Nanobody design against a CAP domain-containing protein from Phytoactinopolyspora halotolerans

Target sequence: MEDRVVELTNDERRAHGCEDLHVDDRLHQAAQSHSDDMAERNYMSHTSPEGEGPGDRAEAAGYPRWSGENIAMGYTTAEAVVEGWMKSEGHRANILNCESAAIGVGVAEGDDGIYWTQLFGYE

Starting nanobody: EVQLVESGGGLVQAGGSLRLSCAASGSISSISIMGWYRQAPGKQRVVVASIFSGGLTFYSNSVKGRFTISRDNAKNTVYLQMNSLKPEDTAVYYCWLENREYEQYWGQGTQVTVSS

This is the structural model for those sequences.
């Protein structure tokens, strides 16, 4: 699931003229933690109920310069979620930001759906 | 500051429909996500549906196919069309938004009661 999201994201980036992103374990840890929390507590937001945002999660994982975050719920395949993000201007902009160099993806299945987090970084 | 005002709740028989509305006032151009949460008696408040400023929507499995979220950007209003209502949908429904600075705002809530 996560690896397929990375592959499809890089496919879209190459079609746009951007370089491939490399997977960073810290960004993966941050993204997976957020997806787990959303699935466990049934919320859909960049910000946890405690007020913790993407930058806080990246910093906690030791990653210094995050560049963007996409989230989703309810999609059941990597193909569907990446297609959905690419049809949304703000989400597409995160994917097609050629200045981003790294990605982490987290996927968590909850009882009300699958939660997805795609976290980008500059390094 | 952003304020959220919900309307459209009420009592309805199972199988019926309701349309919730939520008007946001304040700085509207910074809104990233709008949505609806619900809280049944004795339960946690949980996401029902959300809509991003670009129109991308998300639904919990329990409402997919029955509820439709929409947004009128000119009025800064989010709607929740609730069809095929079930007693399990009984809850206080809260309007919610997150701005581009990751600040969250909540409405006061509106009661929806679905009788069998």
């Amino acid at each position: 699931m996560e690896d397929r999201v990375v592959e499809l994201t890089n496919d879209e980036r190459r079609a746009h003229g951007c370089e491939d992103l490399h997977v960073d374990d810290r960004l993966h840890q941050a993204a997976q933690s957020h997806s787990d929390d959303m699935a466990e507590r049934n919320y859909m937001s960049h910000t946890s109920p405690e007020g913790e945002g993407p930058g806080d999660r990246a910093e906690a994982a030791g990653y210094p310069r995050w560049s963007g975050e996409n989230i989703a719920m309810g999609y059941t395949t990597a193909e569907a979620v990446v297609e959905g993000w690419m049809k949304s201007e703000g989400h597409r902009a995160n994917i097609l930001n050629c200045e981003s160099a790294a990605i982490g993806v987290g996927v968590a299945e909850g009882d009300d759906g699958i939660y997805w987090t795609q976290l980008f970084g500059y390094e | 500051e952003v304020q959220l005002v919900e309307s459209g709740g009420g009592l309805v028989q199972a199988g019926g429909s309701l349309r919730l509305s939520c008007a946001a006032s304040g700085s509207i151009s910074s809104i990233s996500i709008m949505g609806w949460y619900r809280q049944a008696p004795g339960k946690q408040r949980v996401v029902v549906a959300s809509i991003f400023s670009g129109g991308l929507t998300f639904y919990s499995n329990s409402v997919k196919g029955r509820f439709t979220i929409s947004r009128d950007n000119a009025k800064n209003t989010v709607y929740l069309q609730m069809n095929s209502l079930k007693p399990e949908d009984t809850a206080v429904y809260y309007c919610w938004l997150e701005n581009r600075e990751y600040e969250q705002y909540w409405g006061q809530g509106t009661q929806v009661t679905v009788s069998s």

The site on the target comprises the N42–T47 loop, the I71–M73 strand with the following G74 and Y75, a largely helical stretch from G84 to H91, and the area around D112. The nanobody meets it with CDR2, CDR3 and several framework residues. Numbering is sequential along each chain, not by an antibody scheme. Every structure and every statement about binding comes from prediction, not measurement. Each step changes the template, meaning the best design so far.

Step 1. F52H/F58L replaces two CDR2 rings: F52 rests on target M44, I71 and H91, and F58 on target M44, A72, M73 and Y75. Predicted affinity is far lower, and the template stays. The variant cannot be placed reliably. Lost nonpolar packing around target M44 is a plausible cause, but either change could be responsible.

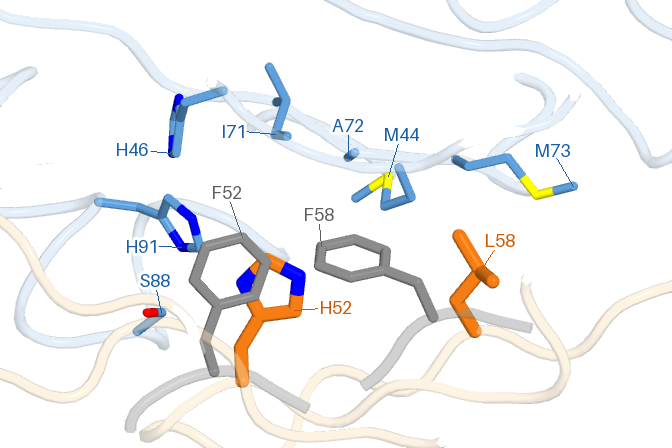
F52H/F58L near target M44, I71, M73 and H91, with old side chains gray, new ones orange and target residues blue. In every panel, a dashed line is a polar contact in that particular model; a bond that most other predictions lack is treated as absent in the text.

Step 2. I33Q/Y102G changes I33 in CDR1, which grazes target H46, and Y102 in CDR3, which lies against target H46, P54 and W66 and hydrogen-bonds through its backbone to T47. The pair is predicted to be advantageous and enters the template. Q33 bonds to the backbone of target M44, while G102 only brushes target T47. Binder V47 loses its packing against target M44, and binder E98 its bond to the target T47 backbone. The new amide bond may outweigh these losses, though neither change is tested alone.

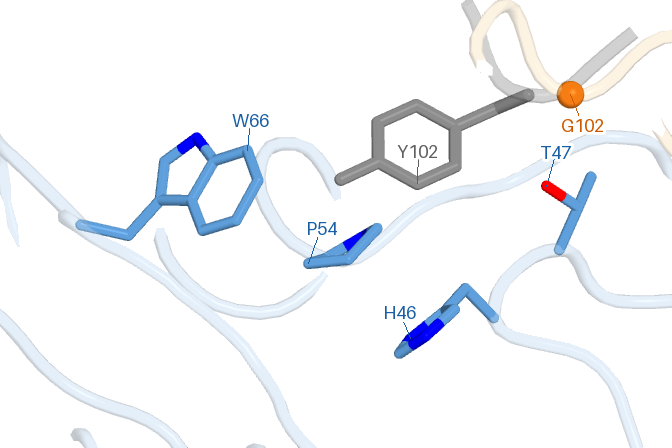
Y102G beside target H46, T47, P54 and W66.

Step 3. F52L/E98S alters the ring that contacts target M44, I71 and H91 and the carboxylate that bonds to target S45. This is predicted to be very damaging and is dropped. No trustworthy pose emerges. Leucine may fill the ring's space poorly, or serine may fall short of glutamate's partner.

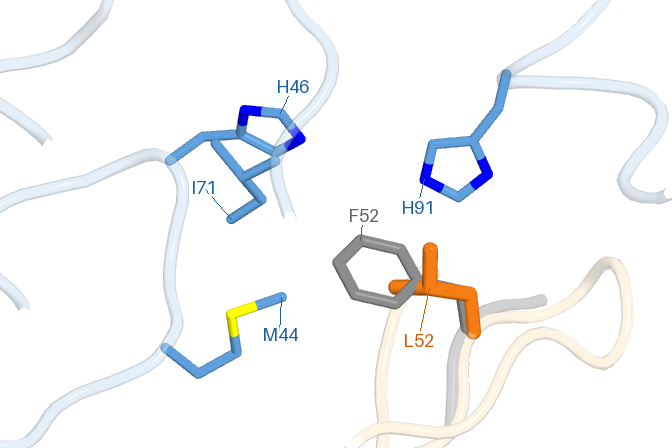
F52L laid onto the template's pose, with target M44, H46, I71 and H91.

Step 4. In G54N/L56H, the glycine lightly touches target S88 and the leucine sits against target G84, W85, S88 and H91. Predicted affinity is much lower, so the template stands. The nanobody adopts another pose, in which neither new residue keeps a steady contact. More polar side chains may suit this helical patch less well.

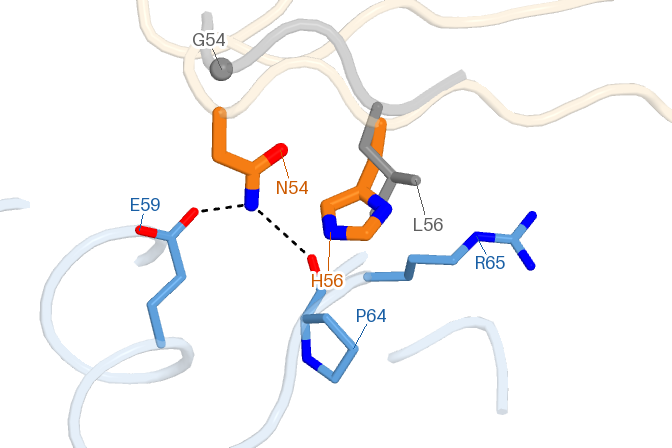
G54N/L56H with the template laid onto the variant's pose, near target E59, P64 and R65.

Step 5. F58I exchanges the ring covering target M44, A72, M73 and Y75 for a branched aliphatic chain. Predicted affinity is higher, and I58 is carried forward. It retains target M44, A72 and M73, while target Y75 now meets binder L56 and bonds to the backbone of binder T57. L56 leaves target W85 and S88, and binder V47 trades target M73 for M44. The smaller side chain probably lets CDR2 settle against target Y75.

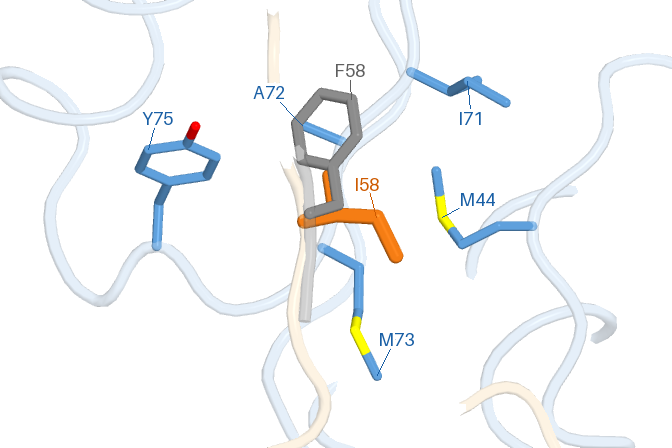
F58I among target M44, I71, A72, M73 and Y75.

Step 6. Q33Y/I58N replaces the amide bonded to the target M44 backbone and the isoleucine lying on target M44, A72 and M73. The combination is predicted to be severely damaging and is not kept. The pose changes: Y33 meets target P54 and W66, and N58 touches W66 and bonds to its backbone. Disturbing two contacts with target M44 at once may unseat the nanobody.

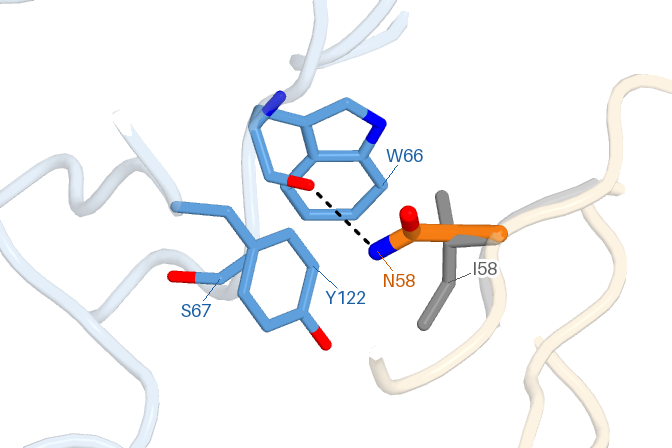
I58N with the template laid onto the variant's pose, near target W66, S67 and Y122.

Step 7. E101D shortens an acidic CDR3 residue that has no consistent contact with the target. It is predicted to be tolerated, with no clear gain, and the template keeps E101. The aspartate finds no partner either, so the same charge on a shorter chain probably matters little.

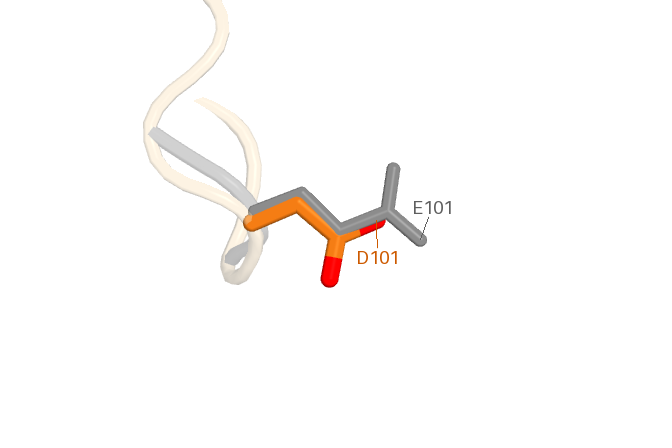
E101D, with no target residue near enough to draw.

Step 8. Q104N shortens a CDR3 amide that now only skims target S45 and T47. Predicted affinity is about the same, and Q104 stays. N104 skims the same residues. Binder E98 gains a hydrogen bond to the backbone of target H46, apparently too little to shift the result.

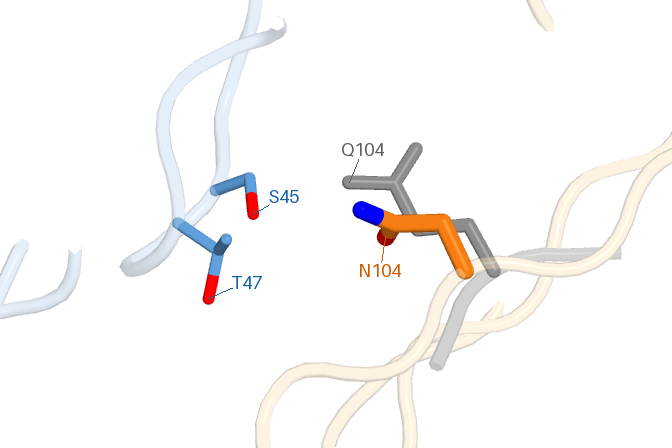
Q104N beside target S45 and T47.

Step 9. F52N puts a small amide in place of the ring against target M44, I71 and H91. Predicted affinity is far lower, and F52 remains. The model offers no dependable pose. This single change isolates position 52 and suggests that the patch needs a sizeable nonpolar surface.

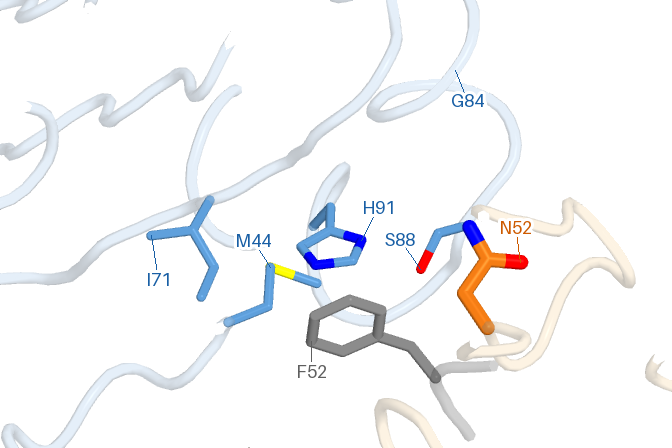
F52N near target M44, I71, G84, S88 and H91.

Step 10. F52W/G54S enlarges that same ring and adds a side chain to a glycine at the fringe of target K87, S88 and E89. The pair is predicted to be highly damaging and is set aside. W52 keeps target I71 and H91 but touches H46 instead of M44, and S54 bonds to target S88. Binder V47 also loses target M44, while binder L56 moves from target Y75 and H91 to S88. The larger indole may disrupt more packing than the new bond repays, though serine could share the blame.

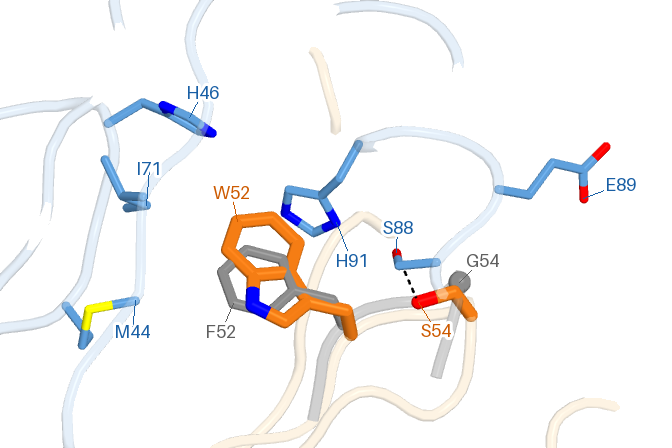
F52W/G54S with target M44, H46, I71, S88, E89 and H91.

Step 11. E98Q removes the charge from the CDR3 residue that touches and hydrogen-bonds to target S45. Predicted affinity is much lower, and the template keeps E98. In a different pose, Q98 lies against target W66 and bonds to the backbone of S67. Since the two side chains are nearly equal in size, the carboxylate, a strong hydrogen-bond acceptor, probably helps hold the original arrangement.

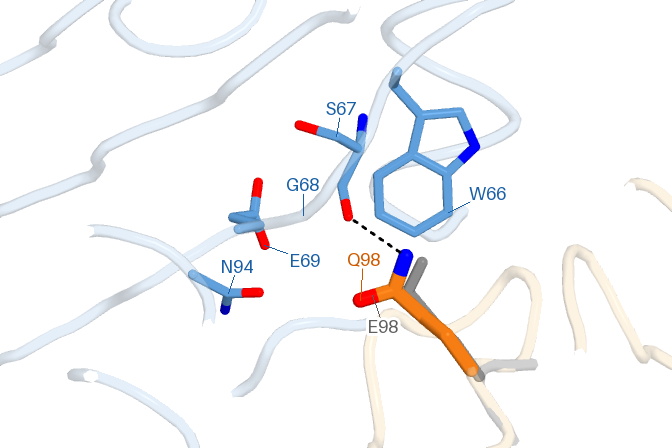
E98Q with the template laid onto the variant's pose, near target W66, S67, G68 and E69.

Step 12. Y59F takes the hydroxyl off a CDR2 residue in marginal contact with target M73 and G74. The change is predicted to be tolerated but is not adopted. F59 is just as peripheral, and binder V47 picks up target M73. The hydroxyl seems to contribute little.

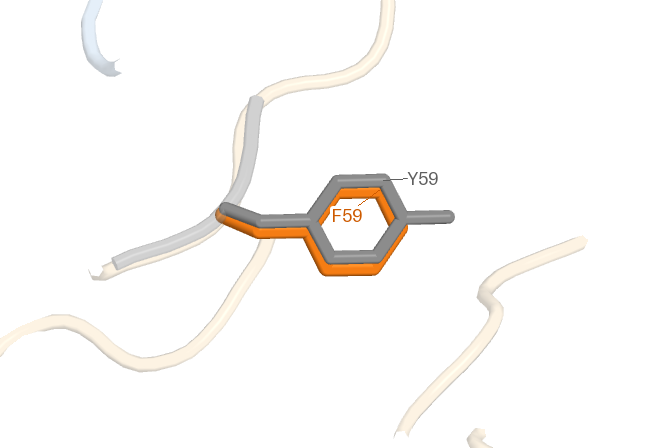
Y59F, with no target residue within drawing range.

Step 13. F52Y adds a hydroxyl to the ring seated on target M44, I71 and H91. This is predicted to be very damaging, and the template is unchanged. Y52 retains only target H91. A polar tip is likely hard to accommodate against methionine and isoleucine, displacing the ring from both.

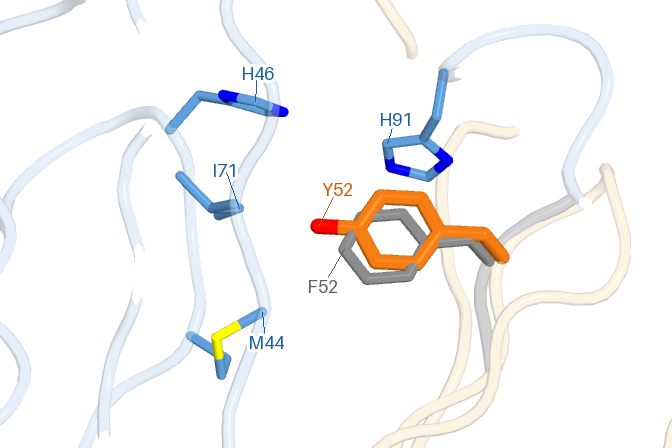
F52Y near target M44, H46, I71 and H91.

Step 14. L56F/I58P changes the leucine on target Y75, G84 and H91 and the isoleucine on target M44, A72 and M73. Predicted affinity is far lower, and neither is kept. F56 adds target A72 and W85, P58 loses A72, and the bond from binder T57 to target Y75 disappears. Either the ring's bulk or proline's constrained backbone could distort this part of CDR2.

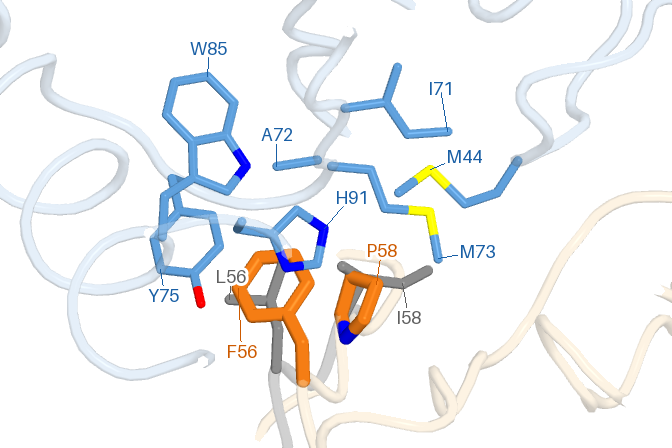
L56F/I58P among target M44, A72, M73, Y75, W85 and H91.

Step 15. L56V/Y59W shortens the leucine that meets target Y75, G84 and H91 and enlarges the tyrosine that grazes target M73 and G74. The variant has much lower predicted affinity and is discarded. Its placement is too uncertain for contacts to explain the loss. Valine may lack reach, or tryptophan may crowd its neighbours.

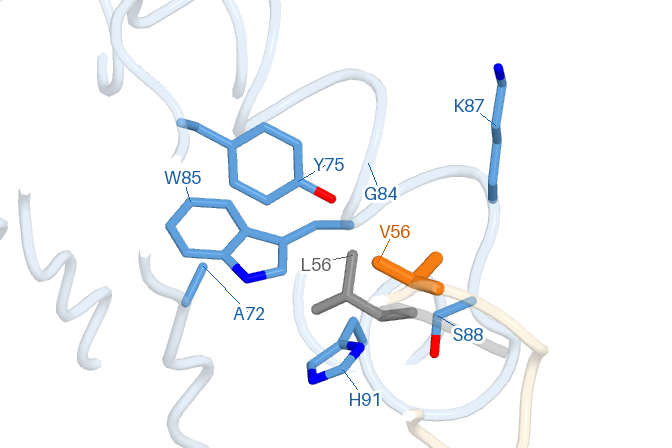
L56V near target A72, Y75, G84, W85 and H91.

Step 16. G54L/I58L puts leucine at the glycine bordering target K87, S88 and E89 and at the isoleucine covering target M44, A72 and M73. Together they are predicted to be strongly damaging, and the template holds. L54 reaches target E89, and L58 adds target Y75. That tyrosine loses its packing with binder L56 and its bond to binder T57, undoing gains from step 5. L58 may compete for it, although losing glycine's flexibility could also matter.

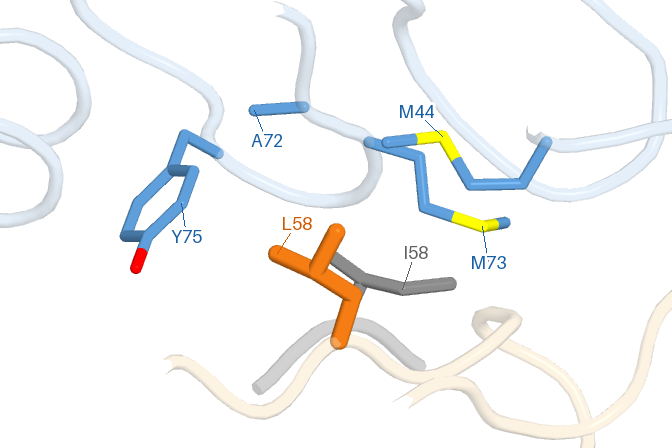
I58L beside target M44, A72, M73 and Y75.

Step 17. W96Q/Q104N changes two CDR3 residues with only glancing contacts, W96 with target M44 and Q104 with target S45 and T47. Predicted affinity is higher, and both join the template. Q96 still just grazes target M44, but N104 now bonds to target S45. Binder E98 rests against target H46 and bonds to its backbone, and the backbone of binder G102 bonds to target T47. Q104N alone is neutral in step 8, so the gain needs W96Q, by itself or in combination. Removing the bulky indole may let CDR3 approach the loop.

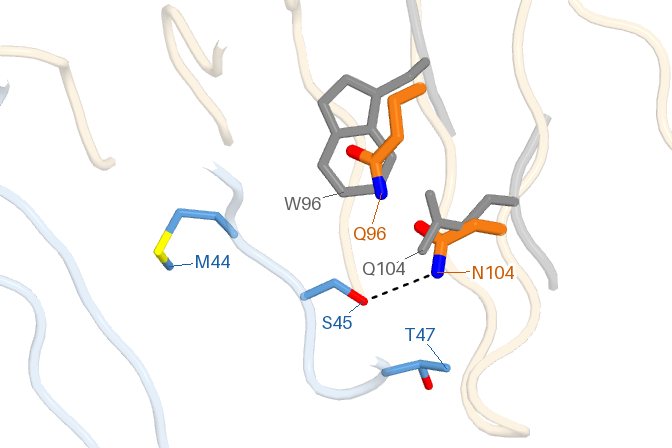
W96Q/Q104N near target M44, S45 and T47.

Step 18. S32D/L56Y alters a CDR1 serine that brushes target H46 and the leucine against target Y75, G84 and H91. Predicted affinity is far lower, and the pair is dropped. D32 remains marginal, while Y56 spreads onto target A72, W85 and S88 and bonds to Y75. Binder T57 loses its own bond to target Y75, binder I58 loses target A72, and binder E98 no longer packs against target H46. The ring may displace its neighbours, but a cost from the added charge cannot be excluded.

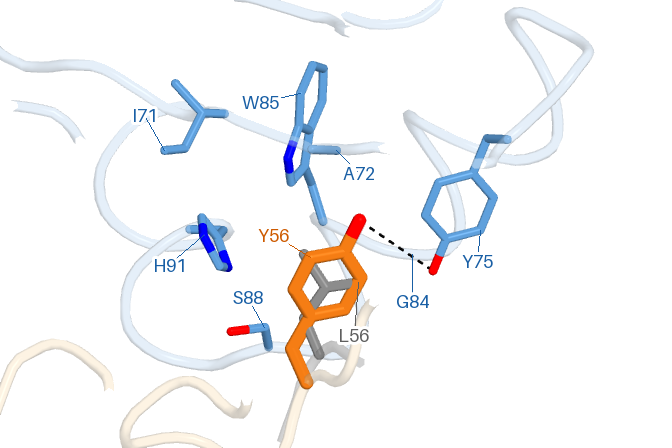
L56Y among target A72, Y75, G84, W85, S88 and H91.

The best design is the template from step 17, carrying I33Q/F58I/W96Q/Y102G/Q104N. Its predicted affinity is far higher than that of the starting nanobody, and its interface is modelled with confidence.

Final nanobody: EVQLVESGGGLVQAGGSLRLSCAASGSISSISQMGWYRQAPGKQRVVVASIFSGGLTIYSNSVKGRFTISRDNAKNTVYLQMNSLKPEDTAVYYCQLENREGENYWGQGTQVTVSS

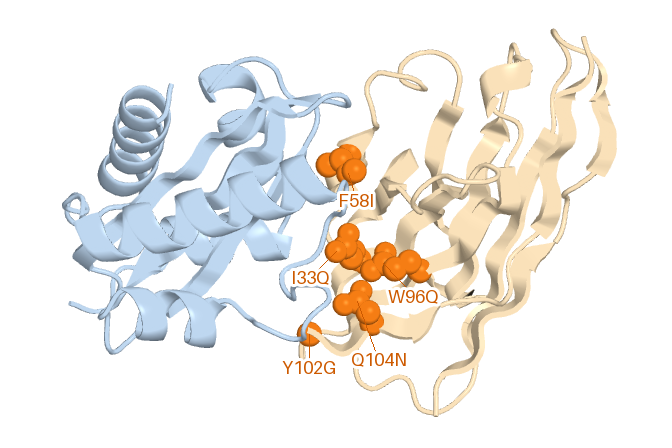
The final complex, with the target pale blue, the binder pale orange and side chains that differ from the start as orange spheres.

The predictions favor a binder that surrounds target M44 with closely fitted nonpolar side chains. Binder position 52 prefers phenylalanine against target M44, I71 and H91: asparagine and tyrosine are each predicted to be very damaging alone, as are pairs containing histidine, leucine or tryptophan. At binder 58, isoleucine is favored over phenylalanine, apparently leaving target Y75 available to binder L56 and the T57 backbone. Leucine at 56 and glycine at 54 are the safer choices, though their replacements are only tested in pairs.

Along the target M44–T47 loop, the predictions favor hydrogen-bonding partners: a carboxylate at binder 98, together with the pairs Q33/G102 and Q96/N104. The framework completes the interface, with Y37, V46 and V47 on target N42–M44, N61 on target D112 and K64 on target G74. Binder positions 59 and 101 accept conservative changes. The things to avoid are neutralizing E98, altering the F52 ring, and adding CDR2 contacts at the expense of the bond between the binder T57 backbone and target Y75.